Student: The target is the molybdopterin synthase sulfur carrier subunit from the Bacteroidota/Chlorobiota group: MGGSGGPLKIRVRLFASARELAGFETRELELPADGTLEDVWRQLESVNPAFERWKESTRFAVNQEYVRGGLRLRDGDEVAVLPPVSGG

The starting antibody Fv is: VH: QVQLVQSGAEVKKPGSSVKVSCKASGYTFSFYPISWVRQAPGQGLEWMGRIVPTIDVTNYAQKFQGRVTITADKSTSTAYMELSSLRSEDTAVYYCARGGKTPGSVRALDYWGQGTTVTVSS VL: QSVLTQPPSASGTPGQRVTISCSGSSSNIGNHGVNWYQQLPGTAPKLLIYDNNKRPRGVPDRFSGSKSGTSASLAISGLQSEDEADYYCAASDDNEAPIVFGGGIKLTVL

Predicted structure:
Amino acid sequence: MGGSGGPLKIRVRLFASARELAGFETRELELPADGTLEDVWRQLESVNPAFERWKESTRFAVNQEYVRGGLRLRDGDEVAVLPPVSGG
Amino acid sequence: QVQLVQSGAEVKKPGSSVKVSCKASGYTFSFYPISWVRQAPGQGLEWMGRIVPTIDVTNYAQKFQGRVTITADKSTSTAYMELSSLRSEDTAVYYCARGGKTPGSVRALDYWGQGTTVTVSS
Amino acid sequence: QSVLTQPPSASGTPGQRVTISCSGSSSNIGNHGVNWYQQLPGTAPKLLIYDNNKRPRGVPDRFSGSKSGTSASLAISGLQSEDEADYYCAASDDNEAPIVFGGGIKLTVL
């Protein structure tokens, strides 16, 4: 775990309406060494406040596995952001 | 200790530009958005725009679109706001302010710079 | 004019409880958390309440916030002369901007 090192560099991939709200499909972002999915979400809310309404219905995958928001991230992780689309 | 220290007061002529700096310390600069807010004499607060340094995304209030440019230099932990085509009604105190630490608070401006007075007069 | 409406002034006496209001719409207060700022004369604004009712470290619990529908309130109990200031509500607006301020309200302590 990167808790002893510098900032984490994470790749974020946005799908469906998340991509539309953010205006991009992928970005690298920098998080604290103890960064979690909540930090990723905080950055998305910073980009577009409309994300705030989707917090509880949006799912995440880290390196292609569905995960919970409290997961500590590692340097180089890929985070997929999967908003609530029709048919859920 | 979180601090945002802004550049000094400016006196400008109409039609010129001003660039105000905001140096951050006491936290990791790139992790937090920085907003710029102005306040004309005797008036309320007016949000101008912001930058999210970690992903280098900016947003501007429609009123300032085309005249304002907000940038950040992560290596010096400094944000900048440049306002062009200045008019007398741009006379105001310009503040930088940091967004919050957690989801739901990123738009709560928890630390503010001391303000930079820009006076536009001939 | 801001999409967040505040009365221009209010007053109270020391020890009194006062309530400062902020009216908006579904696109702002209805959908987003409300923040409150205090601006003492000659100073930068200070965050007083965030996310409707949360206090940053160092803000006394006599300051409280609440939200109902598209309106928000800041209550100040045990009013002190040092509370004489301008107070601004703020929220995101889906149509206007990520941050919109109310017009501000001048609180006078008599």
């Amino acid at each position: 775990m990167g808790g002893s090192g510098g900032p984490l560099k994470i790749r974020v991939r946005l799908f469906a309406s998340a991509r539309e709200l953010a205006g991009f499909e992928t970005r690298e972002l920098e998080l604290p060494a103890d960064g979690t999915l909540e930090d990723v979400w905080r950055q998305l809310e910073s980009v577009n406040p409309a994300f705030e309404r989707w917090k509880e219905s949006t799912r995440f995958a880290v390196n292609q596995e569905y995960v919970r928001g409290g997961l500590r991230l590692r340097d180089g992780d890929e985070v997929a952001v999967l908003p609530p689309v029709s048919g859920g | 200790q979180v601090q945002l220290v802004q550049s000094g007061a400016e006196v400008k002529k109409p039609g010129s530009s001003v660039k105000v700096s905001c140096k951050a310390s006491g936290y990791t600069f790139s992790f937090y958005p920085i907003s710029w807010v102005r306040q004309a004499p005797g008036q309320g607060l007016e949000w101008m725009g912001r930058i999210v340094p970690t992903i280098d995304v900016t947003n501007y209030a429609q009123k300032f679109q085309g005249r304002v440019t907000i940038t950040a230099d992560k290596s010096t932990s400094t944000a900048y706001m440049e306002l062009s085509s200045l008019r007398s009604e741009d006379t105001a105190v310009y503040y930088c302010a940091r967004g919050g630490k957690t989801p739901g608070s990123v738009r709560a401006l928890d630390y503010w710079g001391q303000g930079t007075t820009v006076t536009v007069s001939s | 004019q801001s999409v967040l409406t505040q009365p221009p002034s209010a007053s109270g006496t020391p020890g009194q409880r006062v309530t400062i209001s902020c009216s908006g719409s579904s696109s702002n207060i209805g959908n987003h958390g409300v923040n409150w700022y205090q601006q003492l004369p000659g100073t930068a604004p200070k965050l007083l309440i965030y996310d409707n009712n949360k206090r940053p470290r160092g803000v006394p619990d006599r300051f409280s916030g609440s939200k109902s529908g598209t309106s928000a309130s800041l209550a100040i109990s045990g009013l002190q002369s040092e509370d004489e200031a301008d107070y601004y509500c703020a929220a995101s607006d889906d149509n206007e901007a990520p941050i919109v301020f109310g017009g501000g309200i001048k609180l006078t302590v008599l």

Where do they meet?

Tutor: The heavy chain (HC) covers the target's Arg27 to Leu31 strand, nearby Phe24, and helical residues from Glu38 to Val47. The light chain (LC) lies by Pro49, Glu52 and Arg53. Numbering is sequential along each chain, and residues without HC or LC belong to the target. Every structure and binding outcome here comes from computation, with no experiment behind it.

Student: Each step is compared with the best design so far, the baseline. What does HC proline 103 to aspartate do?

Tutor: It is predicted to diminish binding. HC Pro103, in CDR-H3, rests against Glu38 and Arg42. The variant cannot be placed reliably, so repulsion between aspartate and Glu38 is only a possible cause.

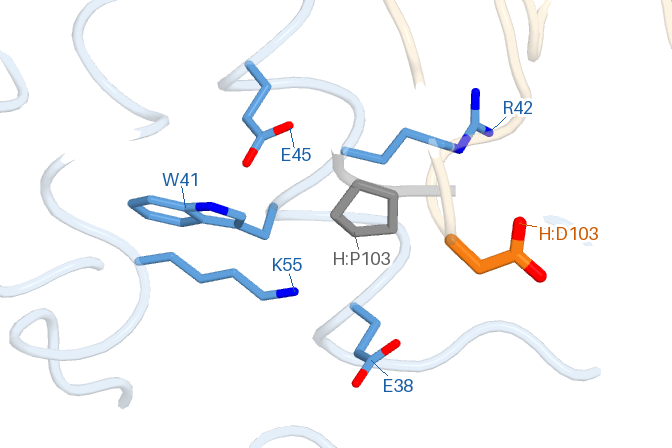
HC proline 103 to aspartate, overlaid on the baseline pose near Glu38 and Arg42, with the old side chain gray, the new orange and target residues blue. Only one of the repeated predictions is pictured each time, with dashes for its possible hydrogen bonds; some don't hold up in repeat predictions, and the text doesn't count them.

Student: And LC histidine 32 to tyrosine?

Tutor: A predicted gain, and it becomes the baseline. In CDR-L1, histidine touches Pro49 and hydrogen-bonds to Glu52. Tyrosine lies against Pro49, Ala50 and Glu52 and hydrogen-bonds to Arg53, so its longer reach seems to suit this helix.

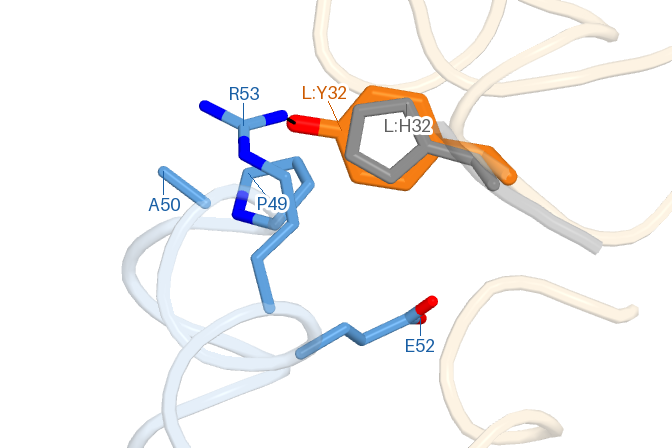
LC histidine 32 to tyrosine, with Pro49, Ala50, Glu52 and Arg53.

Student: What about HC serine 30 to aspartate?

Tutor: The calculation disfavors it. This CDR-H1 serine hydrogen-bonds to the target's Glu30. Aspartate instead sets one negative charge beside another, which probably explains the loss.

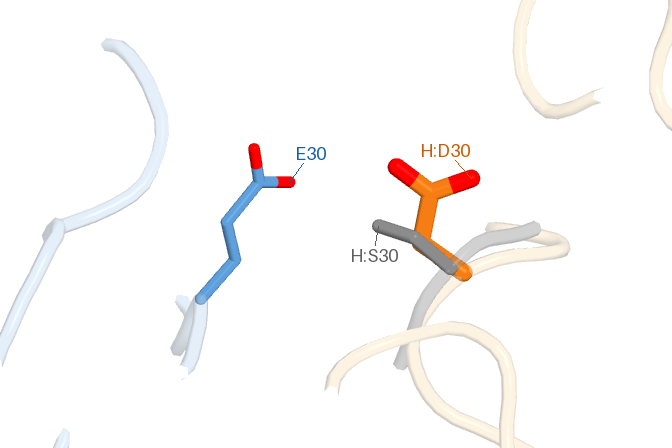
HC serine 30 to aspartate, beside target Glu30.

Student: HC isoleucine 55 to tyrosine?

Tutor: That is predicted to bind far worse. The CDR-H2 isoleucine nestles among hydrophobic Phe24, Leu29 and Val47. Tyrosine may be too bulky for that patch, though there is no dependable model of the variant complex.

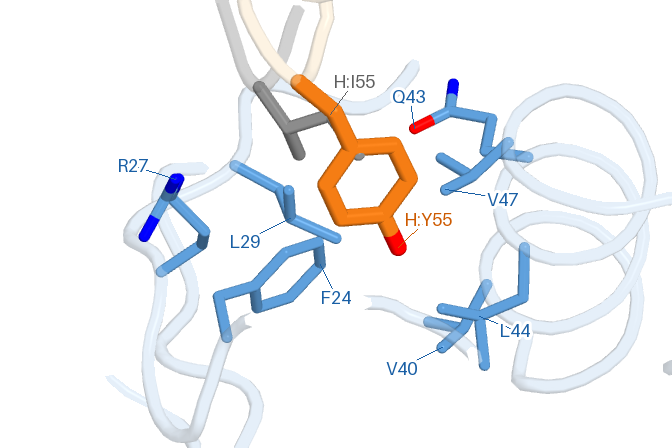
HC isoleucine 55 to tyrosine, with Phe24, Leu29 and Val47.

Student: How does HC arginine 107 to histidine fare?

Tutor: It is predicted to boost binding and is carried forward. This CDR-H3 position gives up a salt bridge to Glu52 but keeps its Pro49 contact and its hydrogen bond to the Glu45 backbone. Histidine also meets Ser46, and HC Val52 now reaches Val47. A closer fit apparently outweighs the charge pair.

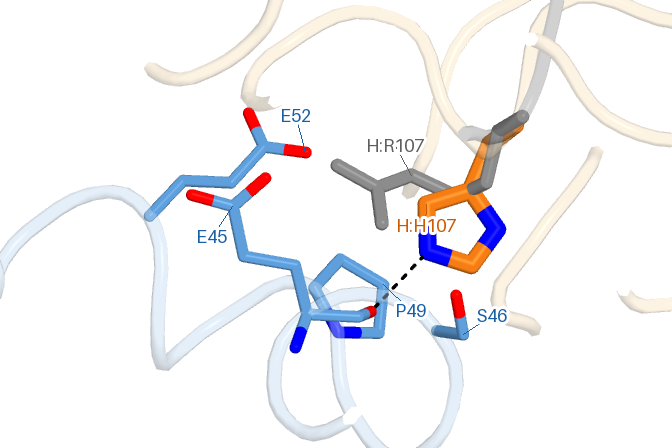
HC arginine 107 to histidine, with Glu45, Ser46, Pro49 and Glu52.

Student: And HC threonine 102 to lysine?

Tutor: Predicted binding is about the same, so the baseline stays. Both side chains only graze Arg42, suggesting that this CDR-H3 position contributes little directly.

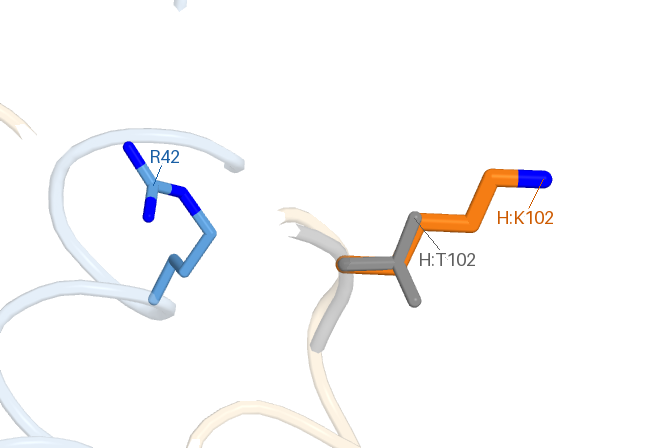
HC threonine 102 to lysine, near Arg42.

Student: What of HC glycine 104 to histidine?

Tutor: A predicted loss. The CDR-H3 backbone still hydrogen-bonds to Glu45, and histidine adds contact with Glu52, so the contacts don't explain it. Perhaps the loop needs a shape that glycine adopts more easily.

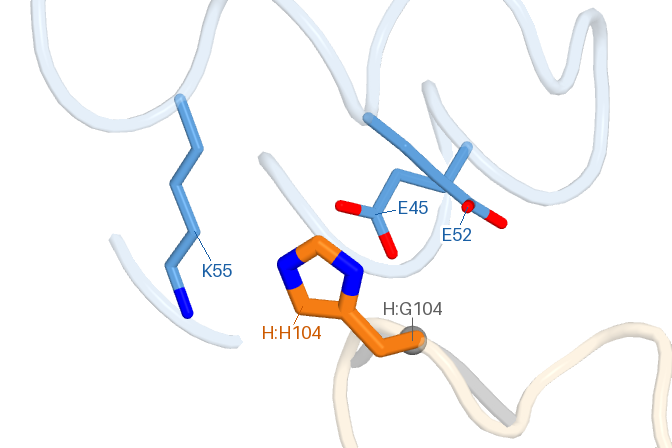
HC glycine 104 to histidine, with Glu45, Glu52 and Lys55.

Student: HC serine 30 to arginine?

Tutor: The calculation is essentially indifferent, and serine stays. Arginine lies along Glu30 and replaces the hydrogen bond with a salt bridge, while HC Asp56 gains a backbone hydrogen bond to Arg27. The cost of ordering and desolvating a long, charged side chain may cancel those additions.

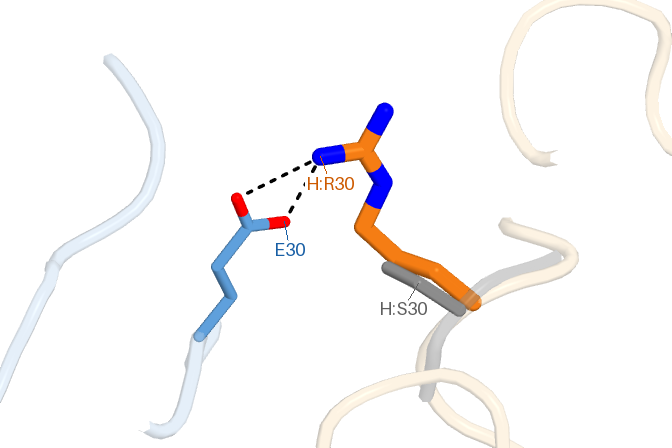
HC serine 30 to arginine, beside target Glu30.

Student: What happens with HC valine 106 to alanine?

Tutor: It is predicted to bind worse. This CDR-H3 valine spans Arg42, Glu45 and Ser46 on the helix. Alanine keeps Glu45 and Ser46 but falls short of Arg42, probably leaving the space underfilled.

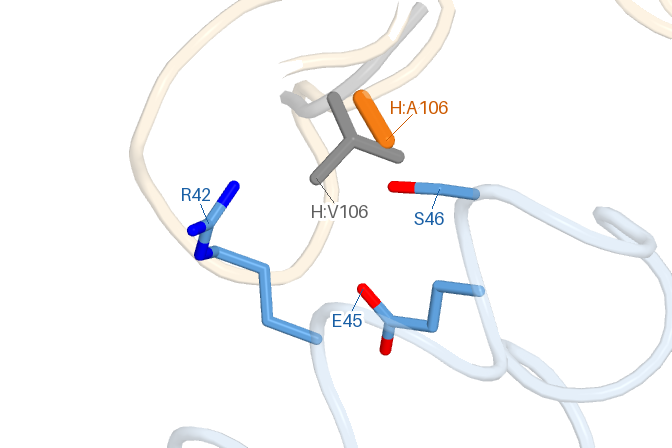
HC valine 106 to alanine, with Arg42, Glu45 and Ser46.

Student: And LC tyrosine 32 to isoleucine?

Tutor: A large predicted loss. Tyrosine covers Pro49 and Ala50 and hydrogen-bonds to Arg53, whereas isoleucine, with no ring or hydroxyl, merely brushes that helix. HC Pro33 also loses Ser46, and HC Arg50 and HC Val57 no longer press against Val47, so tyrosine may help seat both chains.

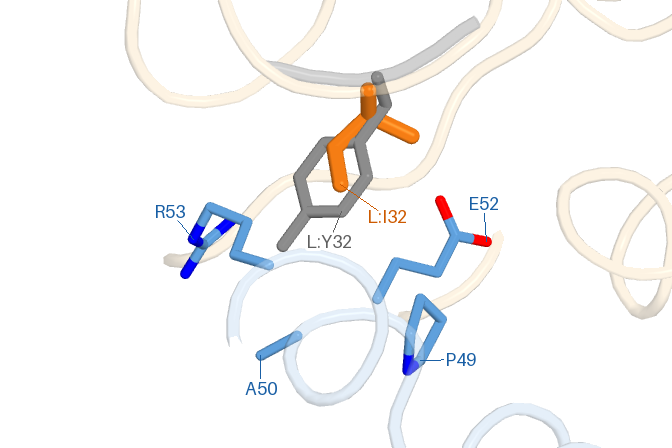
LC tyrosine 32 to isoleucine, with Pro49, Ala50, Glu52 and Arg53.

Student: LC aspartate 94 to threonine?

Tutor: This change is disfavored by the calculation. The CDR-L3 aspartate forms a salt bridge with Arg53, while neutral threonine makes no lasting contact. LC Tyr32 loses its hydrogen bond to Arg53 too, suggesting that the negative charge holds that arginine in place.

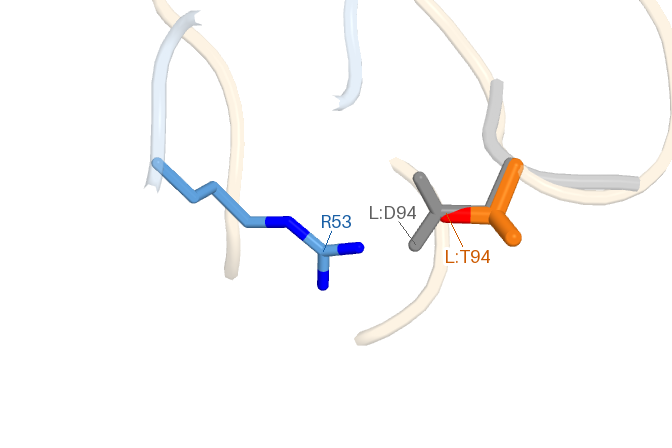
LC aspartate 94 to threonine, near Arg53.

Student: What about HC valine 52 to tyrosine?

Tutor: It is predicted to diminish binding sharply. The CDR-H2 valine sits against Ser46 and Val47. No trustworthy arrangement emerges with tyrosine, plausibly because its ring has no room against the helix.

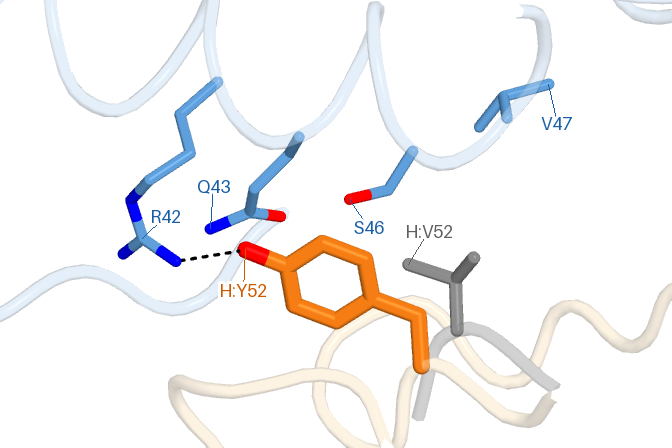
HC valine 52 to tyrosine, with Arg42, Gln43, Ser46 and Val47.

Student: And HC valine 106 to tyrosine?

Tutor: The calculation strongly disfavors it. Tyrosine retains Arg42 and Ser46 but loses Glu45. Meanwhile HC Pro33 parts from Ser46, and HC Val52 from Val47, as though the ring wedges the surfaces apart. Given the alanine result, this position seems to need an intermediate size.

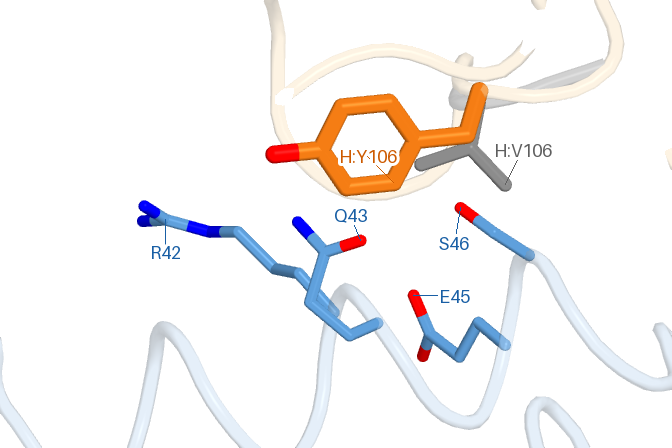
HC valine 106 to tyrosine, with Arg42, Gln43, Glu45 and Ser46.

Student: How does HC threonine 54 to serine do?

Tutor: It is predicted to bind better and joins the baseline. Threonine touches Leu29 and Gln43 and hydrogen-bonds to the Glu30 backbone. Serine pairs backbone to backbone with Glu30 and hydrogen-bonds to Gln43. Arg27 also gains a backbone hydrogen bond with HC Asp56 and contact with HC Val57. Dropping the methyl group may let CDR-H2 settle along the strand.

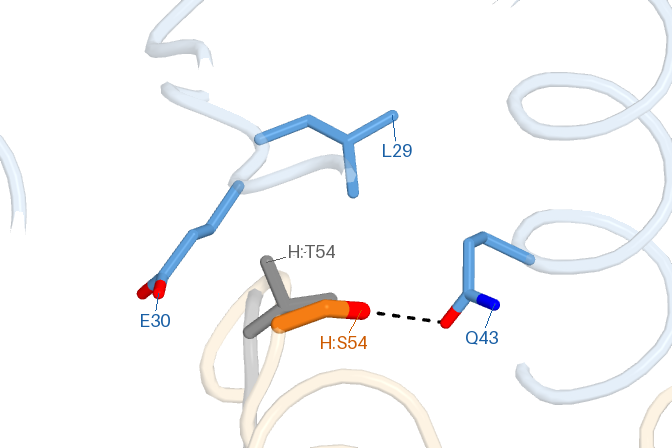
HC threonine 54 to serine, with Leu29, Glu30 and Gln43.

Student: LC serine 92 to alanine?

Tutor: The prediction hardly moves, so serine remains. Either residue in this CDR-L3 position leans on Pro49, which suggests the hydroxyl matters little.

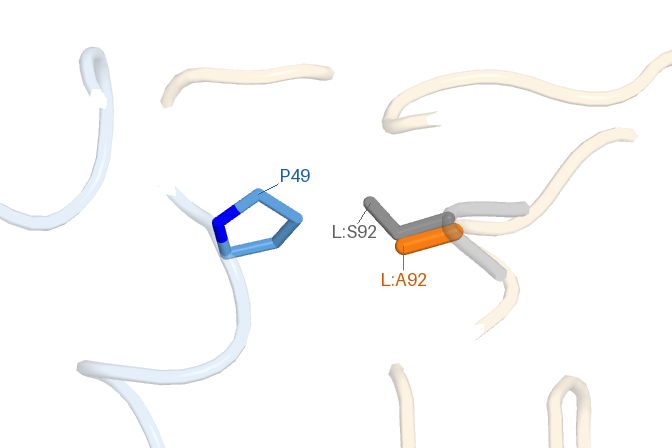
LC serine 92 to alanine, beside Pro49.

Student: And LC proline 98 to glycine?

Tutor: It is favored by the calculation and is kept. The CDR-L3 proline touches Pro49, glycine has no persistent target contact, and HC Arg50 stops resting against Val47. Those losses don't account for the gain; a more relaxed loop is only a guess.

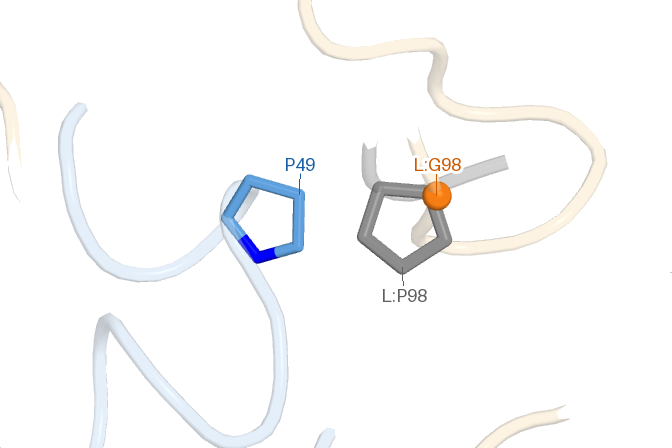
LC proline 98 to glycine, beside Pro49.

Student: Which design ranks highest overall?

Tutor: The one combining HC Ser54, HC His107, LC Tyr32 and LC Gly98. It has a confidently modelled interface and is predicted to bind far better than the start: VH: QVQLVQSGAEVKKPGSSVKVSCKASGYTFSFYPISWVRQAPGQGLEWMGRIVPSIDVTNYAQKFQGRVTITADKSTSTAYMELSSLRSEDTAVYYCARGGKTPGSVHALDYWGQGTTVTVSS VL: QSVLTQPPSASGTPGQRVTISCSGSSSNIGNYGVNWYQQLPGTAPKLLIYDNNKRPRGVPDRFSGSKSGTSASLAISGLQSEDEADYYCAASDDNEAGIVFGGGIKLTVL

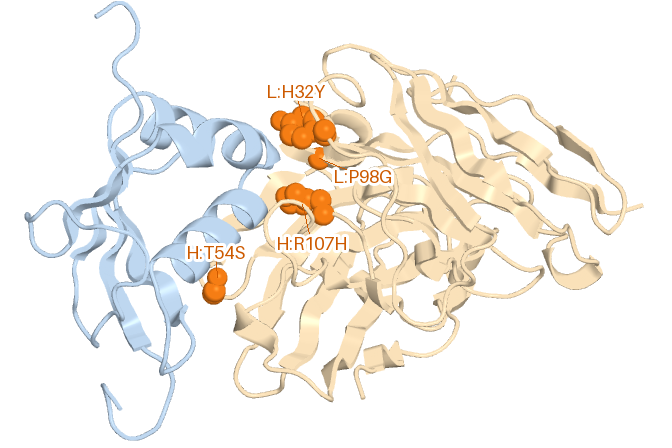
The whole final complex, with the target pale blue, the binder pale orange and side chains that differ from the start as orange spheres.

Student: So what does this target want from a binder?

Tutor: The predictions favor compact side chains along the helix from Glu38 to Val47: HC Val52, HC Pro103, HC Val106 and HC His107, with glycine at HC 104. By the strand, they favor aliphatic HC Ile55 against Phe24 and Leu29, and small, polar HC Ser54. Around Arg53, they favor the ring and hydroxyl of LC Tyr32 and the negative charge of LC Asp94. Glycine is preferred at LC 98, for unclear reasons.

They disfavor tyrosine at HC 52, 55 or 106, aspartate near Glu30 or Glu38, shrinking HC Val106, and giving up the light chain's hold on Arg53.